# Fitting a nanobody to an immunity protein

The surface this nanobody covers on its target, an immunity protein 40 domain-containing protein, comprises an exposed strand, a short stretch of helix and neighboring loops. Hydrophobic side chains lie among acidic ones, and the binder meets them with its framework and its complementarity-determining regions (CDRs).

Target sequence: MKKNYIILGTDFELDLSNIFDELSSIDFSRGIDEQIMILDEDLLQLSLTSGYVVDVGWYPAFERDGNFVINRITNGCWDTPEYQNKAGWNKNDLINKIREAIG

Starting binder sequence: EVQLVESGGGLVQPGGSLRLSCAASRFTFSLAKMYWVRQAPGKGLEWVSEISPDGSTTKYPDSVKGRFTISRDNAKNTLYLQMNSLRPEDTAVYYCAAKEEVPPTPGYWTAKGYRGQGTLVTVSS

All structures and binding effects here are computed rather than measured. Residues are numbered sequentially along each chain, not by an antibody convention. Each step is compared with the parent sequence, the best design up to that point.

## Step 1: E101F

Binder E101, in CDR3, only grazes target F20. With E101F, predicted binding improves greatly, and the variant becomes the parent sequence.

The new ring rests against target F20 and D42. Binder K99 gains a hydrogen bond to the target D42 backbone, and binder A111 engages target E22, although the links from binder K99 to target E22 and from binder W109 to target N18 are lost. Phenylalanine probably helps both by burying nonpolar surface and by removing a negative charge from acidic surroundings.

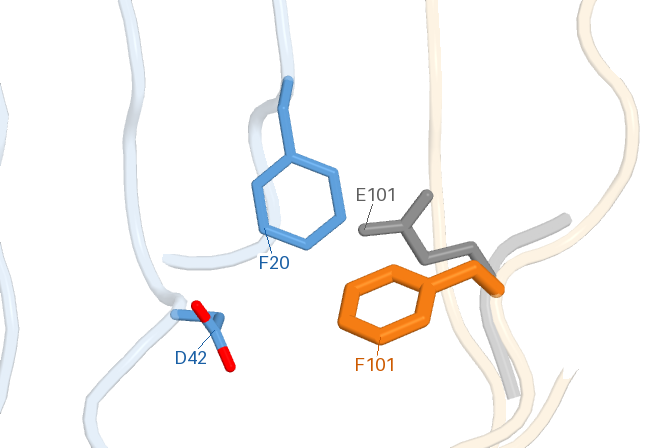
E101F is shown with the old side chain in gray, the new one in orange, and target F20 and D42 in blue. Dashes in these pictures mark polar contacts in a single prediction; the text goes by what most predictions agree on, which may be fewer bonds.

## Step 2: T28I

Binder T28, in CDR1, has no persistent contact with the target. When T28I is modeled, it appears to leave binding essentially unaffected.

Isoleucine likewise finds no partner, which may explain the indifference, although binder A111 stops resting against target E22. The parent sequence is kept.

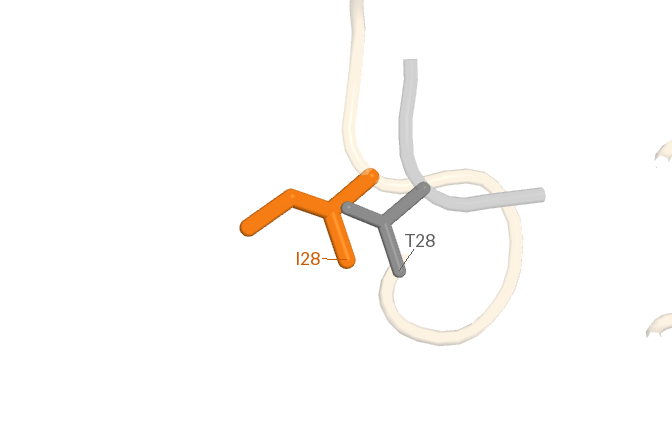
T28I is shown, with no target residue near enough to draw.

## Step 3: A111D

Binder A111, in CDR3, lies against target F20 and E22, and its backbone hydrogen-bonds to the latter. Following A111D, the complex shows severely impaired predicted binding.

The variant cannot be placed reliably on the target, so its contacts are unknown. A larger, negative side chain plausibly crowds the site and repels target E22. Alanine stays.

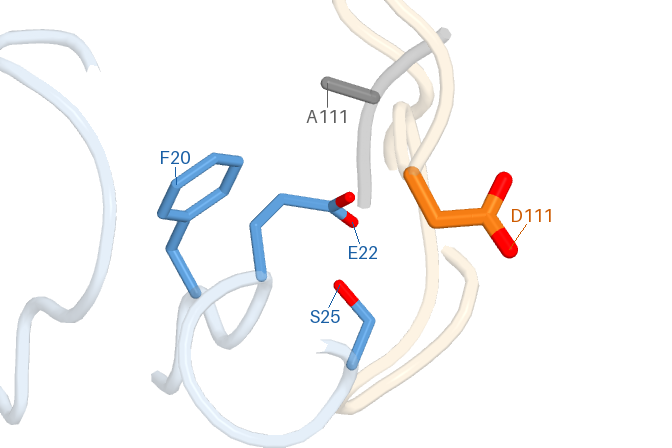
A111D is laid onto the parent's pose, beside target F20, E22 and S25.

## Step 4: Y35I

Binder Y35, in CDR1, hydrogen-bonds to target E41 and leans against target F62. Predicted binding after Y35I deteriorates sharply.

Isoleucine still touches target F62 but cannot supply the hydrogen bond. Contacts shift elsewhere, including new salt bridges from binder K33 and K99 to target D40 and E22, respectively, but these apparently cannot make up for tyrosine's ring and hydroxyl. The substitution is dropped.

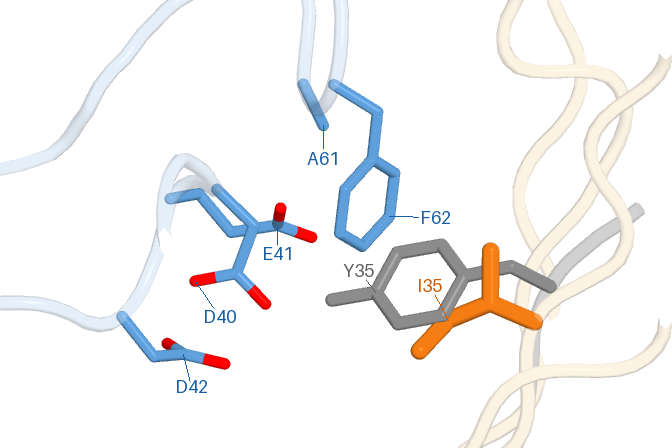
Y35I is shown with target D40, E41, D42, A61 and F62.

## Step 5: P104V

Binder P104 sits in CDR3 without a lasting target contact. The P104V form is predicted to grip the target more tightly, making E101F/P104V the parent sequence.

Valine makes no lasting contact either. Binder K99 regains its salt bridge to target E22 and binder T110 its hydrogen bond to the target D21 backbone, while binder A111 lets go of target E22. Removing proline's backbone constraint may let the loop settle more favorably, but the contacts do not establish the cause.

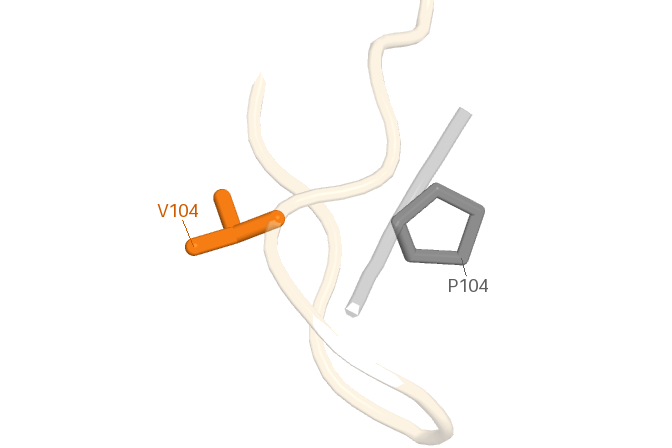
P104V is shown, with no target residue within drawing distance.

## Step 6: G107T

Binder G107, in CDR3, shares a main-chain hydrogen bond with target I19. As for G107T, predicted binding is largely unaffected.

Threonine preserves the bond, presumably because the backbone can hold this shape without glycine's flexibility. The parent sequence stands.

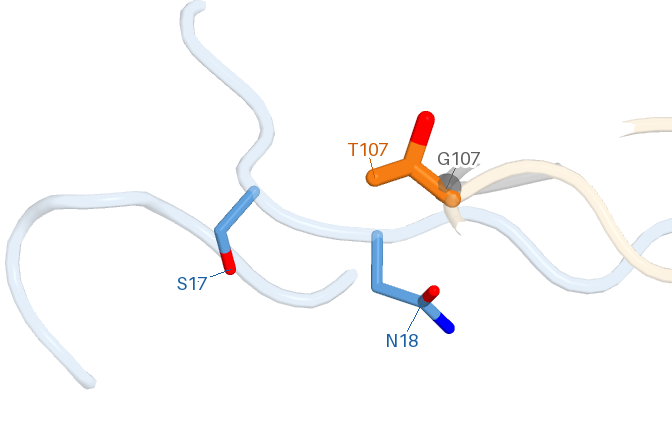
G107T is shown with target S17 and N18.

## Step 7: Y108V

Binder Y108, in CDR3, rests on target I19. The substitution modeled here is Y108V, and it appears to leave binding about the same.

Valine also reaches target I19, suggesting that an aromatic ring is unnecessary. Nearby, target E22 trades binder K99 for binder T110 and A111. Tyrosine is retained.

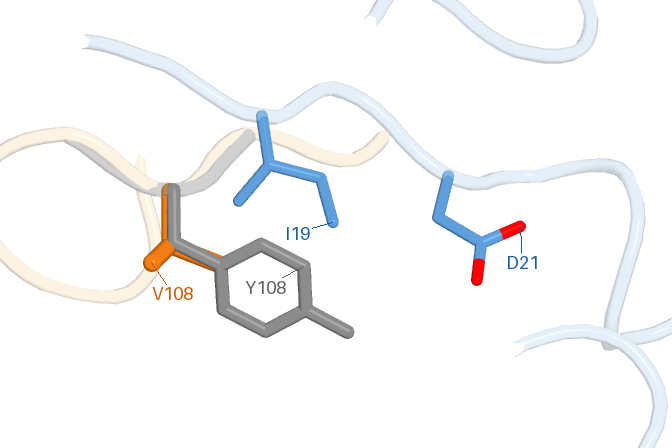
Y108V is shown with target I19 and D21.

## Step 8: Y108R

Y108R replaces the same binder tyrosine, lying on target I19, with a long, positive side chain. Following this substitution, the complex shows little change in predicted binding.

Arginine maintains the packing, probably through its aliphatic stem, and forms no salt bridge. It is not carried forward.

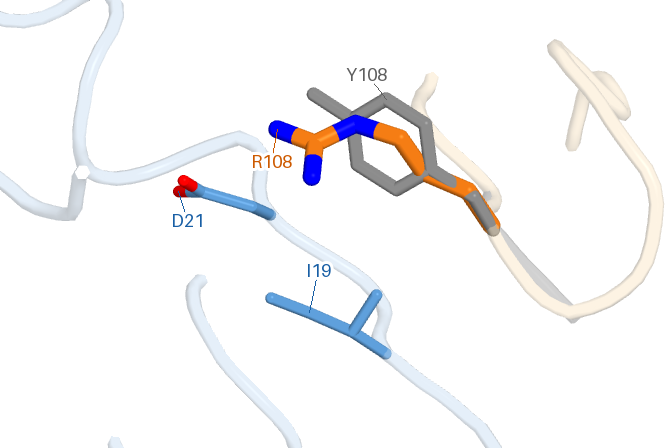
Y108R is shown with target I19 and D21.

## Step 9: A111Q

In the current parent sequence, binder A111 touches target F20. Computed binding after A111Q deteriorates greatly.

Glutamine contacts target F20 and E22 and hydrogen-bonds to the target D42 backbone, while binder K99 loses its hold on target E22 and D42. The larger side chain seems to gain its contacts at the lysine's expense, so added contacts need not mean a better fit. Alanine stays.

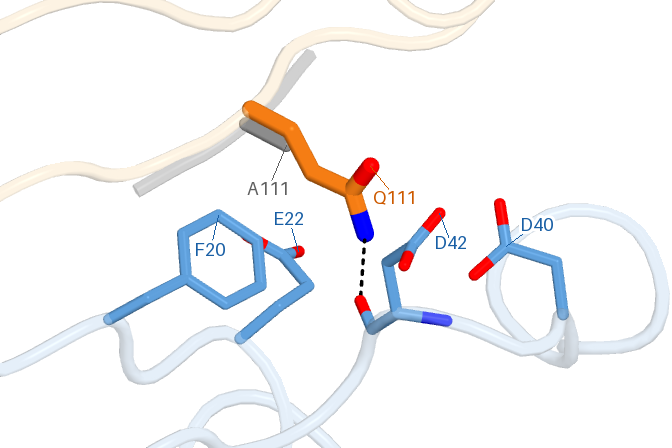
A111Q is shown with target F20, E22, D40 and D42.

## Step 10: A111K

A111K puts lysine where the binder's alanine meets target F20. This form is expected to grip the target less tightly.

The new residue contacts target F20 and E22, forms a salt bridge with target D40 and bonds to the target D42 backbone. Binder K99 again loses its salt bridge to target E22 and its hydrogen bond to target D42. Complementary charge may soften the cost of bulk, since the decline is smaller than with aspartate or glutamine. The parent sequence is kept.

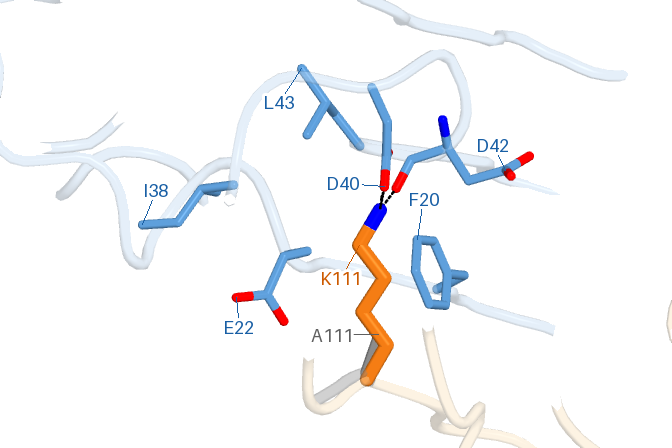
A111K is shown with target F20, E22, I38, D40, D42 and L43.

## Step 11: K33Y

Binder K33, in CDR1, forms salt bridges with target E41 and D42. With K33Y, predicted binding suffers heavily.

No dependable arrangement of the complex emerges. The likely cause is that a neutral, bulky ring cannot replace a positive charge facing this acidic loop. Lysine is retained.

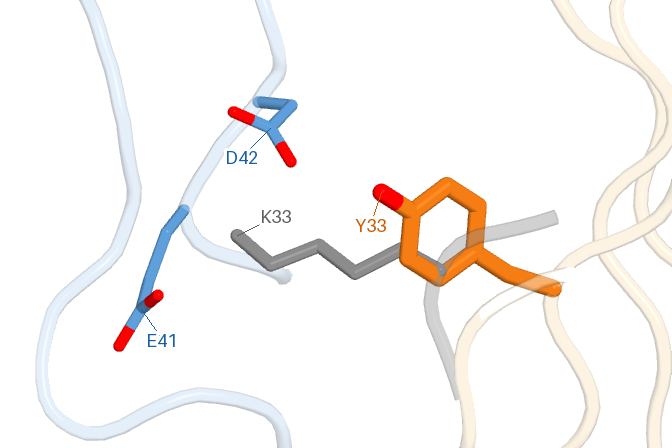
K33Y is shown with target E41 and D42.

## Step 12: Y35L

Binder Y35 spans target E41 and F62. When Y35L is modeled, it appears to impair binding severely.

Leucine, like isoleucine, keeps the contact with target F62 but forfeits the hydrogen bond to target E41. Binder V37 and L45 now touch target M37, and binder W47 loses its backbone bond to target E63. Hydrophobic character alone seems insufficient here, and the substitution is dropped.

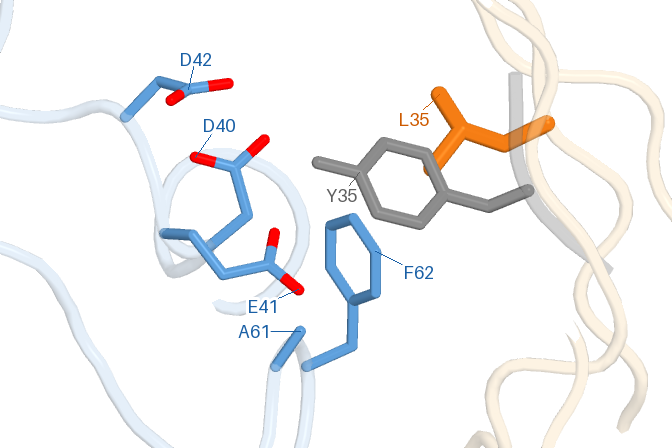
Y35L is shown with target D40, E41, D42, A61 and F62.

## Step 13: K99R

Binder K99, in CDR3, pairs its charge with target E22 and D40, lies along target D40 and D42, and bonds to the latter's backbone. Following K99R, the complex shows impaired predicted binding.

Arginine keeps the salt bridges but leaves target D42, bonding instead to the backbone of target M37 and I38. Because the charge is conserved, the broader guanidinium group probably fits less well than lysine's compact tip. Lysine stays.

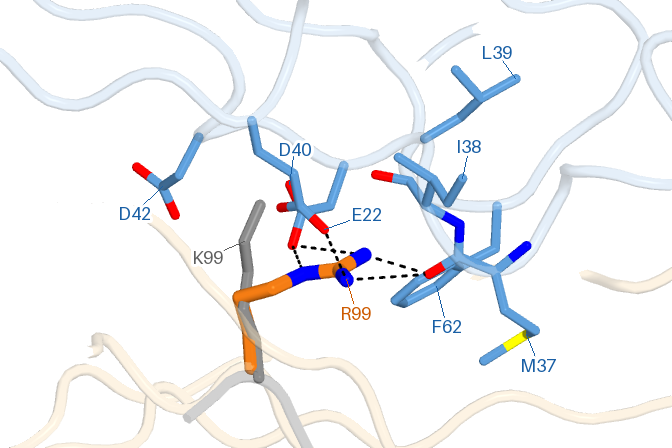
K99R is shown with target E22, M37, I38, L39, D40, D42 and F62.

## Step 14: Y35R

Y35R introduces a positive charge where the binder's tyrosine meets target E41 and F62. Predicted binding after this substitution deteriorates steeply.

Arginine forms salt bridges with target D40 and E41 and still touches target F62. However, binder L45 loses target I36, and binder W47 exchanges target A61 and E63 for F62. Tyrosine's shape may seat the binder in a way that charge pairing cannot reproduce, and it is retained.

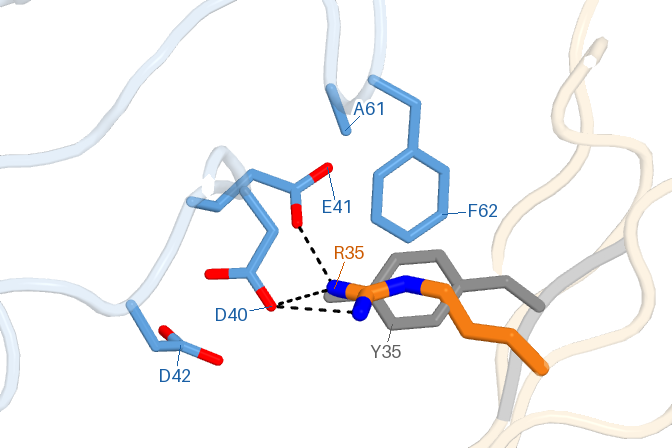
Y35R is shown with target D40, E41, D42, A61 and F62.

## Step 15: Y108G

Y108G removes the binder side chain that covers target I19. This form is predicted to grip the target less tightly.

Glycine only brushes target N18 and I19. Together with the valine and arginine results, this suggests that the packing matters more than which side chain provides it, though added flexibility may also contribute. The parent sequence stands.

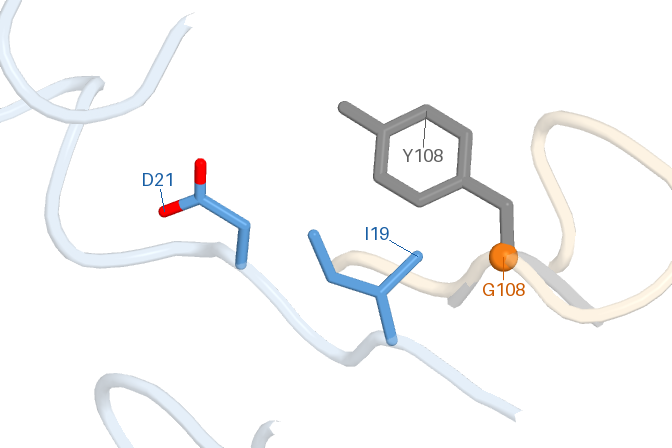
Y108G is shown with target I19 and D21.

## Step 16: G107N

G107N adds an amide side chain where the binder's backbone bonds to that of target I19. In this case, predicted binding is essentially unaffected.

The bond persists, and binder Y35 picks up contact with target D40. As with threonine, the position seems to act through its main chain. Glycine is kept.

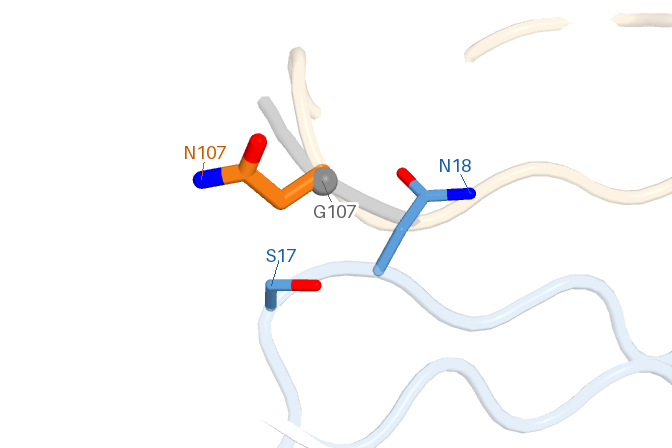
G107N is shown with target S17 and N18.

## The E101F/P104V design

The best design overall carries E101F/P104V and is predicted to bind far better than the starting nanobody, with a confidently modeled interface.

Final binder sequence: EVQLVESGGGLVQPGGSLRLSCAASRFTFSLAKMYWVRQAPGKGLEWVSEISPDGSTTKYPDSVKGRFTISRDNAKNTLYLQMNSLRPEDTAVYYCAAKEFVPVTPGYWTAKGYRGQGTLVTVSS

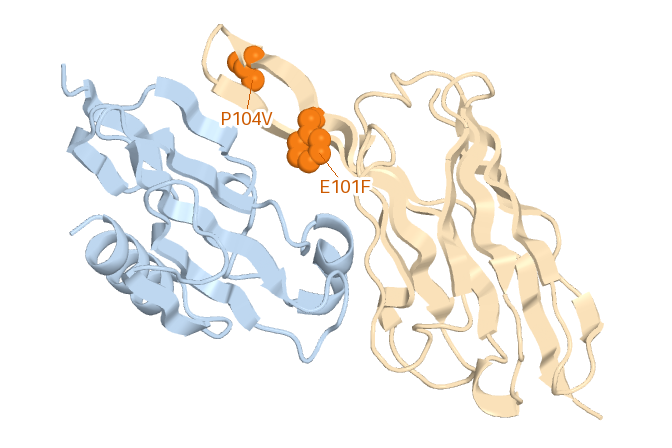
The whole complex is shown with the target in pale blue, the binder in pale orange, and the E101F/P104V side chains as orange spheres.

## What this target asks of a binder

The predictions favor lysines at binder positions 33 and 99, facing the acidic patch of target E22, D40, E41 and D42, and tyrosine at 35, joining a hydrogen bond to target E41 with packing against target F62. Around target F20, they favor phenylalanine at binder position 101 and a small alanine at 111.

Along the target strand, the backbones of binder residues 107 and 109 provide hydrogen bonds. Position 107 tolerates threonine or asparagine, while 108 needs a side chain that reaches target I19. Valine is preferred to proline at 104, probably for its effect on the loop. Binder V37, L45, W47 and R115 add framework packing, though their importance is untested.

The predictions argue against enlarging binder A111, replacing K33 with tyrosine, exchanging Y35 for an aliphatic residue or arginine, and reducing Y108 to glycine. Even on this acidic surface, positive charge appears to help only where the side chain fits, as the binder substitutions Y35R, K99R and A111K illustrate.